Redesigning a minibinder against the phage gp6-like head-tail connector protein

The target is the phage gp6-like head-tail connector protein from Lactobacillaceae.

Target sequence: MEHDALFEEFKTHIEWEDSMDDSMLDRYLEMARQYVRNATGNETDQLVLMVAAILNDYRVPEKEMATALDSLTPFFIQEVYSNDTVNQSSEA

Starting binder: SKYNVRIIIYDKDLNELARQDLKDQSPTVSVTITFTGKDGKDITVERTQTFPEGWGQMAVIKIEDDNGNPYFLVIKIRPQ

The predicted pose of the binder on its target:
Amino acid sequence: MEHDALFEEFKTHIEWEDSMDDSMLDRYLEMARQYVRNATGNETDQLVLMVAAILNDYRVPEKEMATALDSLTPFFIQEVYSNDTVNQSSEA
Amino acid sequence: SKYNVRIIIYDKDLNELARQDLKDQSPTVSVTITFTGKDGKDITVERTQTFPEGWGQMAVIKIEDDNGNPYFLVIKIRPQ
């Protein structure tokens, strides 16, 4: 996967510093891409950034991170609603 | 590992119409949930969803009634 404008936007958003390990940023962004894709069927950049920022902010106190991710539910619903993404049960 | 699963149906205004909690699930979850739509008719949704293992995950699926009203099936899964 290439590091593109989204990766740079993520670094800008979290005020990344040279003292930080670059491998952590890649991990959070890849986890966020997977999360959004699995949740909505799309990898919409804004949602990926929102998830990645939460992963970076909470750093694995699992309960607090899960609560923060749950707060994104309205944004995920809006994504599915506005993009007419249909995950029909017949696909199971 | 086993997972806890929460299933919620929302309308477009984010009102919760139905909820179901399941315990001791595998990453492959079979959902059957019924809710009353805006037109007063009951709608039953059946779906099998497979999630990647690990930390928690969500899936959002759009459902429409006979009048085109949208609803959203939200499945949240977390390791126990």
């Amino acid at each position: 996967m290439e590091h593109d404008a989204l990766f740079e936007e993520f670094k800008t958003h979290i005020e990344w510093e040279d003292s930080m390990d670059d491998s952590m940023l890649d991990r959070y962004l890849e986890m966020a891409r997977q999360y959004v894709r699995n949740a909505t069927g799309n990898e919409t950049d804004q949602l990926v950034l929102m998830v990645a920022a939460i992963l970076n902010d909470y750093r694995v106190p699992e309960k607090e991170m899960a609560t923060a991710l749950d707060s994104l539910t309205p944004f995920f619903i809006q994504e599915v609603y506005s993009n007419d993404t249909v995950n029909q049960s017949s696909e199971a | 590992s086993k997972y806890n699963v929460r299933i919620i149906i929302y309308d477009k205004d984010l009102n919760e119409l139905a909820r179901q909690d399941l315990k001791d699930q595998s990453p492959t979850v079979s959902v059957t949930i019924t809710f009353t739509g805006k037109d007063g008719k009951d709608i039953t949704v059946e779906r099998t969803q497979t999630f990647p293992e690990g930390w928690g995950q969500m899936a959002v699926i759009k459902i429409e009634d006979d009048n085109g009203n949208p609803y959203f099936l939200v499945i949240k899964i977390r390791p126990q």

The structures and binding effects described here, however plausible, are computed predictions rather than measurements.

The first round makes Thr48Ala/Arg78Ile in the binder. Thr48 has no lasting contact, while Arg78, on strand 6, rests against the target's Ala66 and forms a salt bridge with its Asp70. If tested, the variant should come out about level with the starting design, which remains the parent. Ile78 keeps the Ala66 contact without the bridge, so that charge pair may be dispensable, or offset by small adjustments elsewhere.

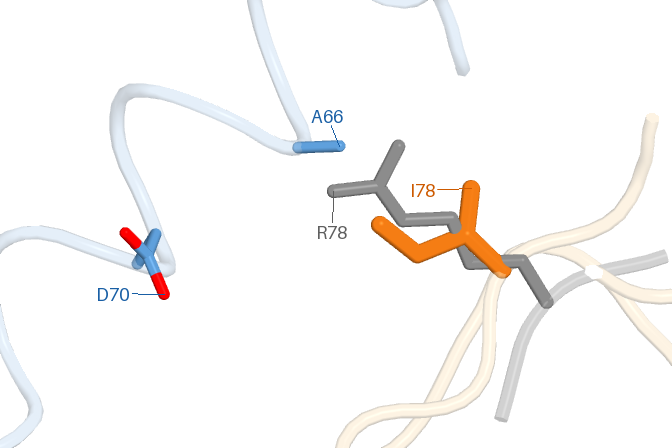
Arg78Ile beside the target's Ala66 and Asp70, with the old side chain gray, the new one orange and target residues blue. Only one of the repeated predictions is pictured each time, with dashes for its possible hydrogen bonds; the text goes by what most predictions agree on, which may be fewer bonds.

Next is Gln57Gly/Val60Leu/Lys62Leu/Arg78Lys. On strand 5, Gln57 hydrogen-bonds to the target's Asn38, Val60 pairs backbones with its Ala39 and sits against its Ile77 and Val80, and Lys62 forms a salt bridge with its Asp84. The set is predicted to weaken binding. The Asn38 side-chain bond goes, as do the bridges from positions 62 and 78. Leu60 reaches the target's Phe76, but the binder's Phe72 and Val74 lose hydrophobic contacts, perhaps through crowding.

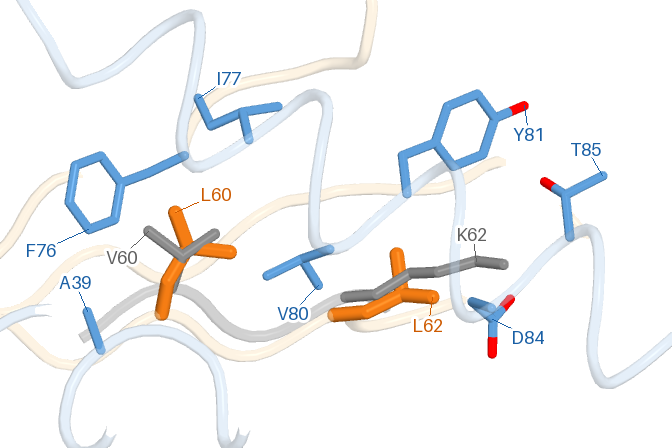
Val60Leu/Lys62Leu near the target's Ala39, Ile77, Val80 and Asp84.

Ile43Lys/Pro70Lys replaces a strand 4 residue with no regular partner and a strand 6 proline lying against the target's Tyr81. It presumably makes the binder superior to the parent, and is carried forward. Lys70 still meets Tyr81, Lys43 finds no partner, and the binder's Val60 gains a backbone hydrogen bond to Asn87 in the target's C-terminal tail. Added positive charge may suit this acidic target, but the direct contacts do not explain the gain.

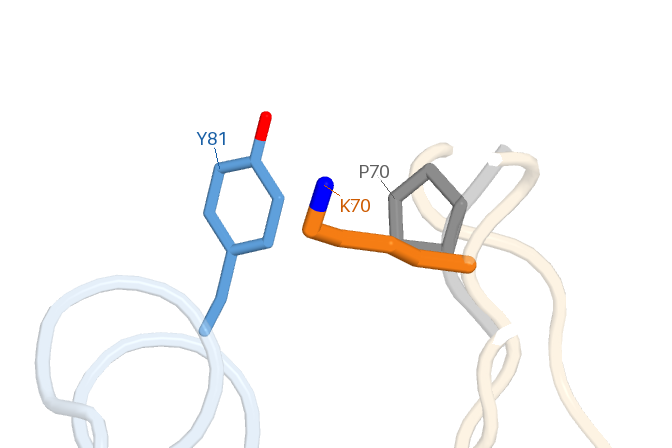
Pro70Lys beside the target's Tyr81.

Gln57Lys/Arg78Asn follows. In the new parent, Gln57 hydrogen-bonds to the target's Asn38 and the backbone of its Tyr35, and Arg78 engages its Ala66 and Asp70. Predicted binding deteriorates. Both replacements only graze the target. Since Arg78 was replaced earlier without evident cost, suspicion falls on position 57, where lysine cannot both donate and accept hydrogen bonds as an amide does.

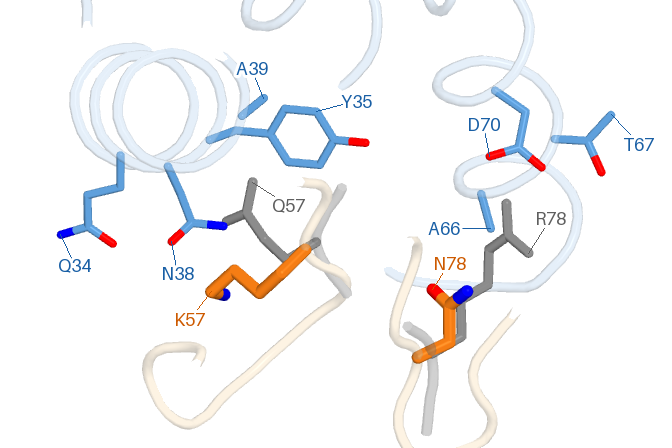
Gln57Lys/Arg78Asn with the target's Tyr35, Asn38, Ala66 and Asp70.

Gln57Met/Val60Ile changes the same amide, along with the valine facing the target's Ile77 and Val80. The computed result is a loss relative to the parent. Met57 lies against the target's Gln34 and Tyr35 without hydrogen bonding, and Ile60 adds its Phe76, while the binder's Met58 and Val74 leave its Thr73. Extra hydrophobic contact apparently does not repay the lost polar bonds.

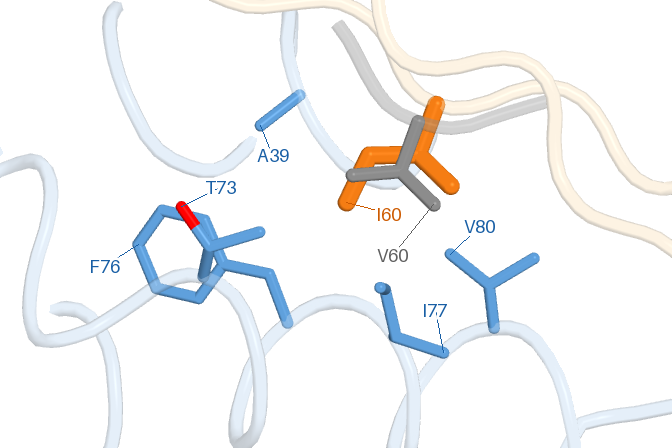
Val60Ile among the target's Ala39, Phe76, Ile77 and Val80.

In Met58Val/Phe72Tyr, the old methionine spans the target's Tyr35, Thr73 and Phe76, and the phenylalanine covers its Ile77, Val80 and Tyr81. When the pair is modeled, the complex is greatly destabilized. Val58 falls short of Thr73, and neighboring Gln57 loses its hold on the target's Tyr35. Tyr72 keeps the old partners. A short, branched residue at 58 or a hydroxyl on a hydrophobic patch could be responsible.

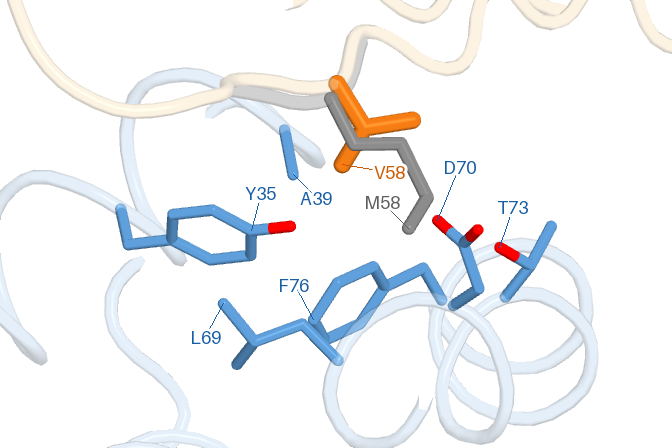
Met58Val near the target's Tyr35, Ala39, Thr73 and Phe76.

Val60Ser/Glu64Gln/Lys76Ile/Arg78Thr alters the central valine, a glutamate that brushes the target's tail, and the basic residues paired with its Asp70. Lys76 also hydrogen-bonds to the target's Thr73. This variant is expected to fall behind the parent. The binder shifts, and its Arg6 and Arg19 take over Asp70. Ser60 loses both the hydrophobic contacts and the backbone pairing with the target's Ala39, which probably helped fix the original position.

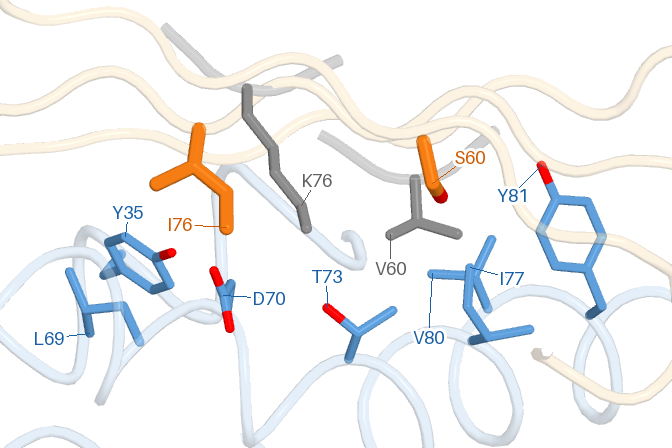
Val60Ser/Lys76Ile with the target's Asp70, Thr73, Ile77 and Val80.

Met58Asp/Val60Trp/Lys62Ala/Phe72Met replaces residues covering the target's helical face from Tyr35 to Tyr81, plus Lys62, which binds its Asp84 and pairs backbones with its Asn87 and Ser89. The set is predicted to weaken binding severely. No reliable arrangement of the complex emerges. A carboxylate on a hydrophobic surface and an indole in a valine's space are both plausible causes.

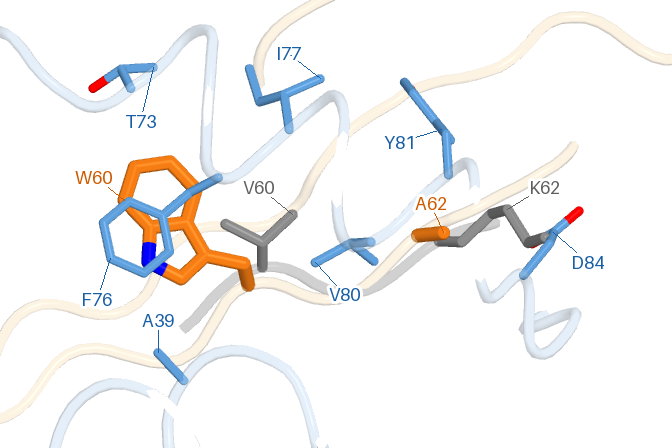
Val60Trp/Lys62Ala near the target's Ala39, Ile77, Val80 and Asp84.

Leu14Phe/Ile61Glu involves a loop leucine touching the target's Pro74 and Ile77, and a strand 5 isoleucine against its Gln88 and Ser89. The resulting binder is presumably far inferior to the parent. Phe14 keeps its partners and adds the target's Thr73, but Glu61 holds nothing, and the binder's Val60 and Lys62 lose backbone bonds to the target's Asn87. An acid may be unwelcome beside this acidic tail.

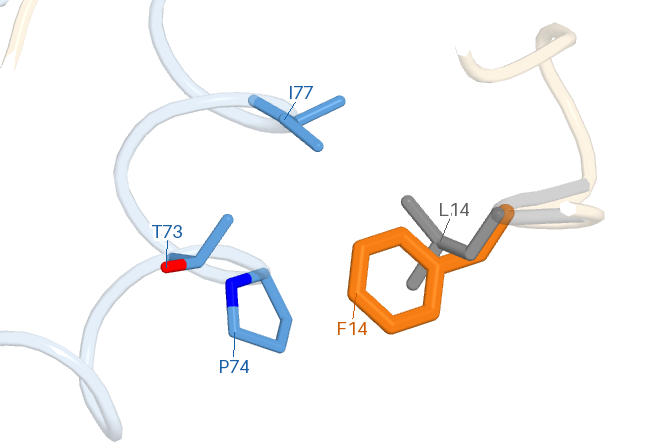
Leu14Phe against the target's Thr73, Pro74 and Ile77.

Then comes Arg47Tyr/Ala59Tyr/Phe72Val/Val74Tyr. Arg47 and Ala59 hardly reach the target, while Phe72 and Val74 flank its Ile77. Predicted binding persists essentially unchanged, and the parent stays. Tyr59 meets the target's Asn38, Tyr74 hydrogen-bonds to its Thr73, and Val72 keeps its Ile77 and Tyr81. New bonds from the binder's backbone to Tyr81 seem to balance lost contacts with the tail.

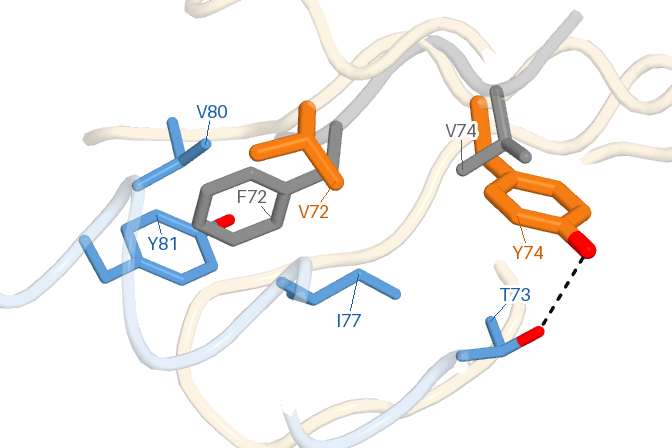
Phe72Val/Val74Tyr with the target's Thr73, Ile77, Val80 and Tyr81.

Lys12Arg/Met58Phe/Ile63Val/Glu64Arg combines the methionine spanning the target's Tyr35, Thr73 and Phe76 with residues that only skim its Tyr81 or its tail. The calculation gives a large loss relative to the parent. Arg12 bonds to Tyr81 and Arg64 pairs with the tail's end, but the backbone bonds from the binder's Lys62 to the target's Asn87 and Ser89 disappear. Phe58 misses Thr73, possibly because a rigid ring cannot follow methionine's path.

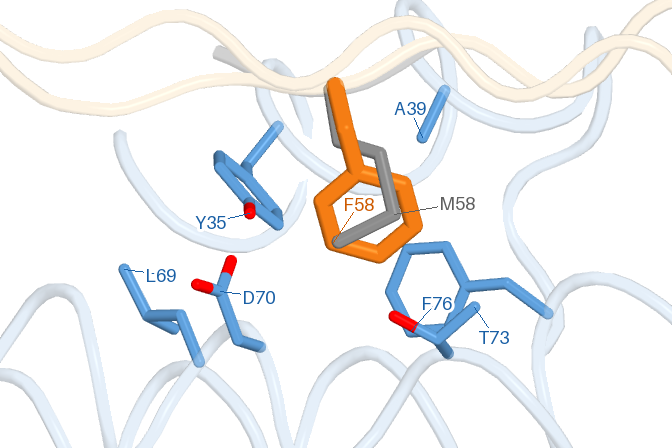
Met58Phe near the target's Tyr35, Ala39, Thr73 and Phe76.

Lys43Trp/Trp55Met/Met58Tyr/Glu64His changes Met58 again, along with the lightly engaged Glu64, the unpartnered Lys43 and Trp55. This loop tryptophan nestles among the target's Met31, Tyr35, Leu55, Pro61, Met65 and Leu69. In the model, the complex is strongly destabilized. The binder finds no dependable placement, most likely because neighboring hydrophobic anchors at 55 and 58 are disturbed together.

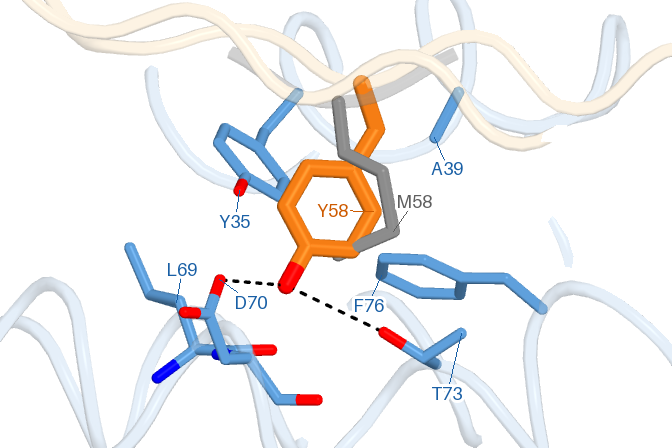
Met58Tyr near the target's Tyr35, Leu69, Thr73 and Phe76.

Trp55Lys/Gln57Pro replaces that pocket-filling tryptophan and the glutamine bonded to the target's Tyr35 and Asn38. If tested, it should come out far behind the parent. Again the docking is too uncertain to read. Lysine would bring charge into a hydrophobic pocket, while proline lacks the amide side chain and could distort the strand.

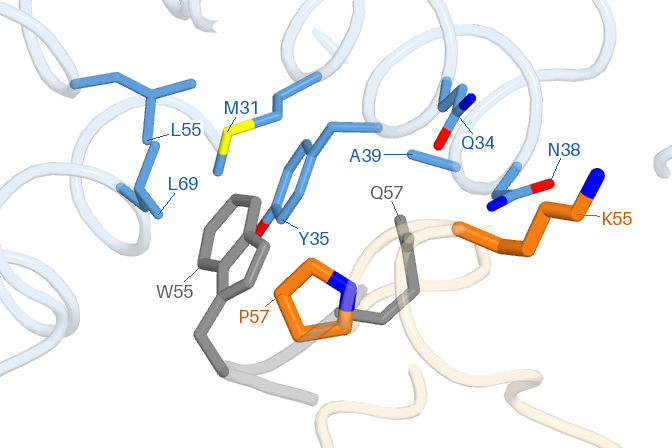
Trp55Lys/Gln57Pro, laid onto the parent's pose, near the target's Met31, Tyr35, Asn38 and Leu69.

Pro52Leu/Trp55Phe pairs the same tryptophan with a loop proline that just brushes the target's Asn38. It is predicted to weaken binding greatly. Leu52 meets the target's Gln34, and Phe55 retains its Met31, Tyr35 and Pro61 but not its Leu55, Met65 or Leu69. The smaller ring seems to underfill the pocket, although losing proline could also loosen the loop.

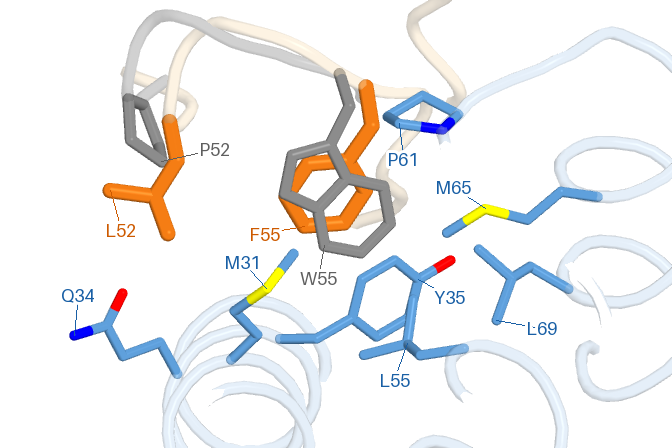
Pro52Leu/Trp55Phe with the target's Met31, Gln34, Tyr35, Met65 and Leu69.

Pro52Asn/Lys62His changes that proline together with the lysine holding the target's Asp84 and tail. Presumably this leaves the binder much inferior to the parent. Asn52 makes only glancing contact. His62 hydrogen-bonds to Asp84, but the salt bridge and the backbone pairing with the target's Asn87 and Ser89 are gone. Release of the tail is a likely reason, though the proline may matter too.

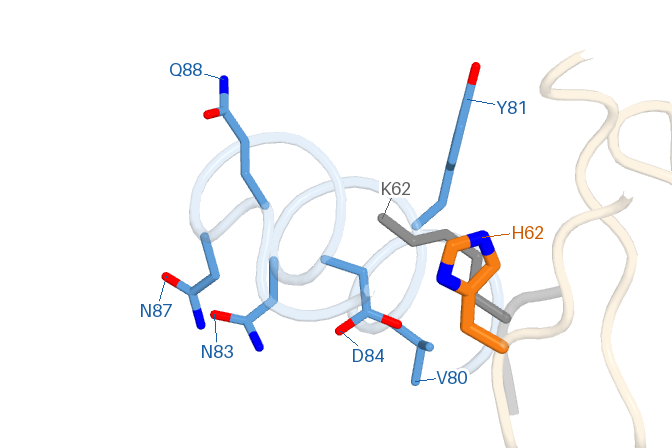
Lys62His near the target's Asp84, Asn87 and Gln88.

Val60Met/Phe72Trp enlarges residues that share the target's Ile77 and Val80. Computed binding deteriorates sharply. No trustworthy complex is obtained, so there are no new contacts to inspect, but the patch probably lacks room for both larger side chains.

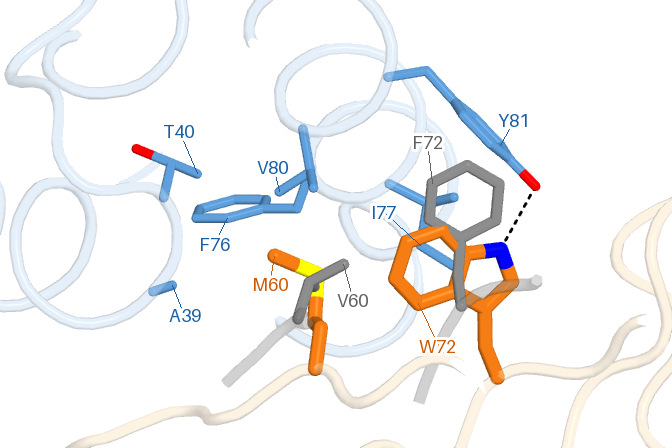
Val60Met/Phe72Trp around the target's Phe76, Ile77, Val80 and Tyr81.

In Val45Phe/Arg47Gln/Ala59Ile/Glu64Ala, the old Val45 has no regular partner, Arg47 and Glu64 skim the target's tail, and Ala59 skims its Asn38 and Ala39. The predicted result is a gain, and this variant becomes the parent. Phe45 lies against the target's Asn87 and Gln88, and Ala64 pairs backbones with its Asn87 and Ser89. The binder's Thr44 pairs with the target's Ser90, and Lys43, introduced earlier, now forms a salt bridge with its Glu91. The tail appears to settle along strands 4 and 5, perhaps helped by the new ring and the removed negative charge, though no substitution can be credited alone.

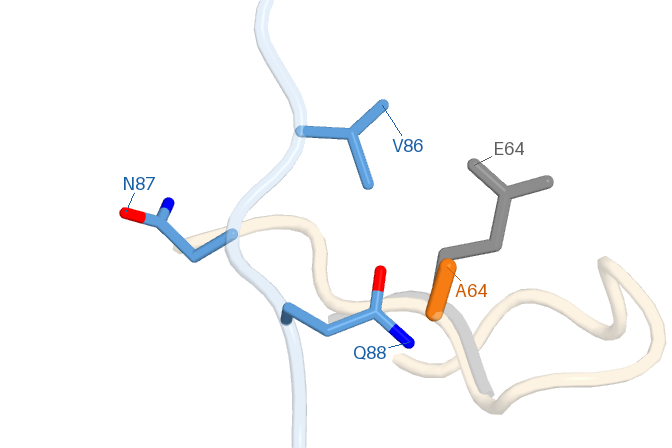
Glu64Ala beside the target's Val86, Asn87 and Gln88.

Val60Leu/Val74Ile adds a methylene to each of the valines flanking the target's Ile77, with Val60 also against its Phe76 and Val80, and Val74 against its Thr73. When this is modeled, the complex is severely destabilized. No binding mode can be assigned with confidence. Position 74 earlier accepted tyrosine, albeit alongside a smaller residue at 72, so crowding at 60 is the likelier cause.

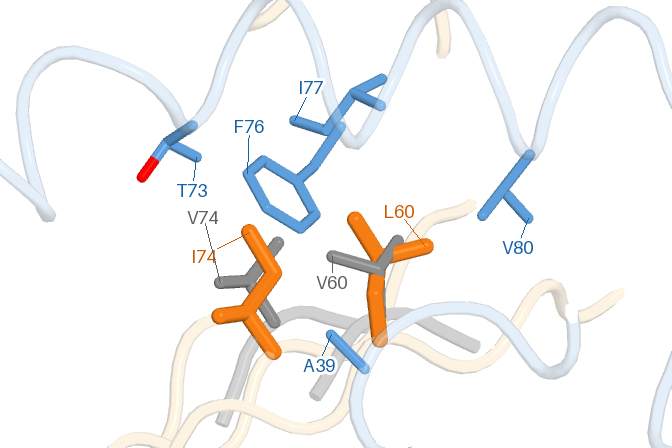
Val60Leu/Val74Ile with the target's Thr73, Phe76, Ile77 and Val80.

Lys41His/Thr44Asn falls on strand 4, where Lys41 grazes the target's Glu91 and Thr44 pairs backbones with its Ser90. The variant should come out about level with the parent in predicted binding, and is not kept. His41 remains peripheral, while Asn44 preserves the pairing and touches the target's Ala92. A main-chain interaction plausibly tolerates either side chain.

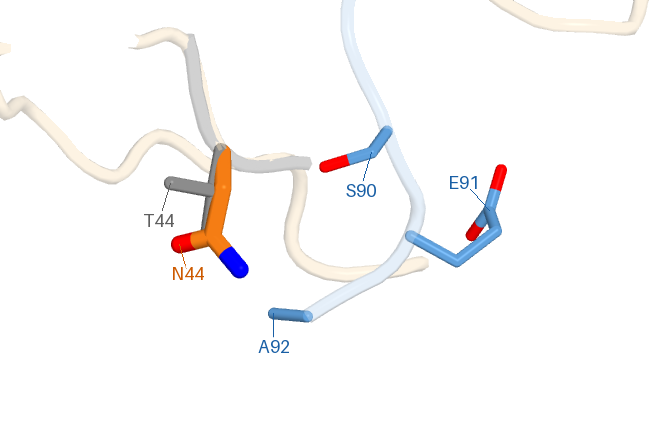
Thr44Asn beside the target's Ser90, Glu91 and Ala92.

The best design overall carries Ile43Lys/Pro70Lys and Val45Phe/Arg47Gln/Ala59Ile/Glu64Ala. It is predicted to bind far better than the starting design, with a confidently modeled interface.

Final binder: SKYNVRIIIYDKDLNELARQDLKDQSPTVSVTITFTGKDGKDKTFEQTQTFPEGWGQMIVIKIADDNGNKYFLVIKIRPQ

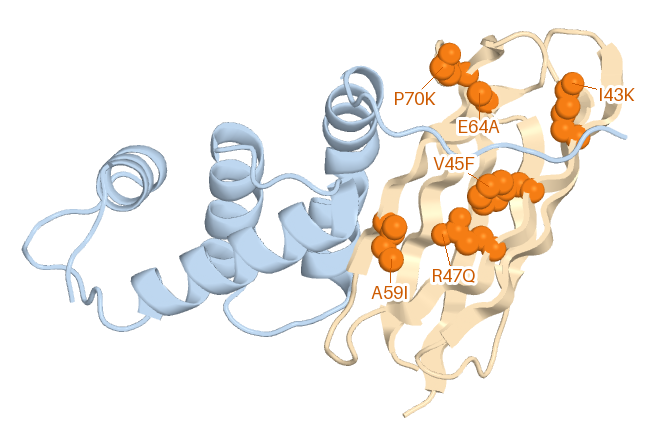
The whole final complex, with the target pale blue, the binder pale orange and side chains that differ from the start as orange spheres.

The predictions favor keeping the binder's central contacts, with the caveat that every substitution was tried in combination. That means a large aromatic, Trp55, in the pocket around the target's Tyr35 and Leu69; an amide, Gln57, for its Tyr35 and Asn38; flexible, hydrophobic Met58 reaching its Thr73 and Phe76; and compact Val60 against its Ile77 and Val80. Every variant replacing one of these, or Lys62 at the base of the target's tail, fares worse. Strand 6 is more forgiving, but position 72 seems to want a hydrophobe no larger than phenylalanine, and a basic residue near the target's Asp70 is worth retaining.

The predicted gains accompany fuller engagement of the target's acidic tail, through backbone pairing with strands 4 and 5, a lysine at binder position 43, an aromatic at 45 and a small neutral residue at 64. The models argue against charge at 55 or 58, extra bulk at 60, an acid at 61 and the loss of Pro52.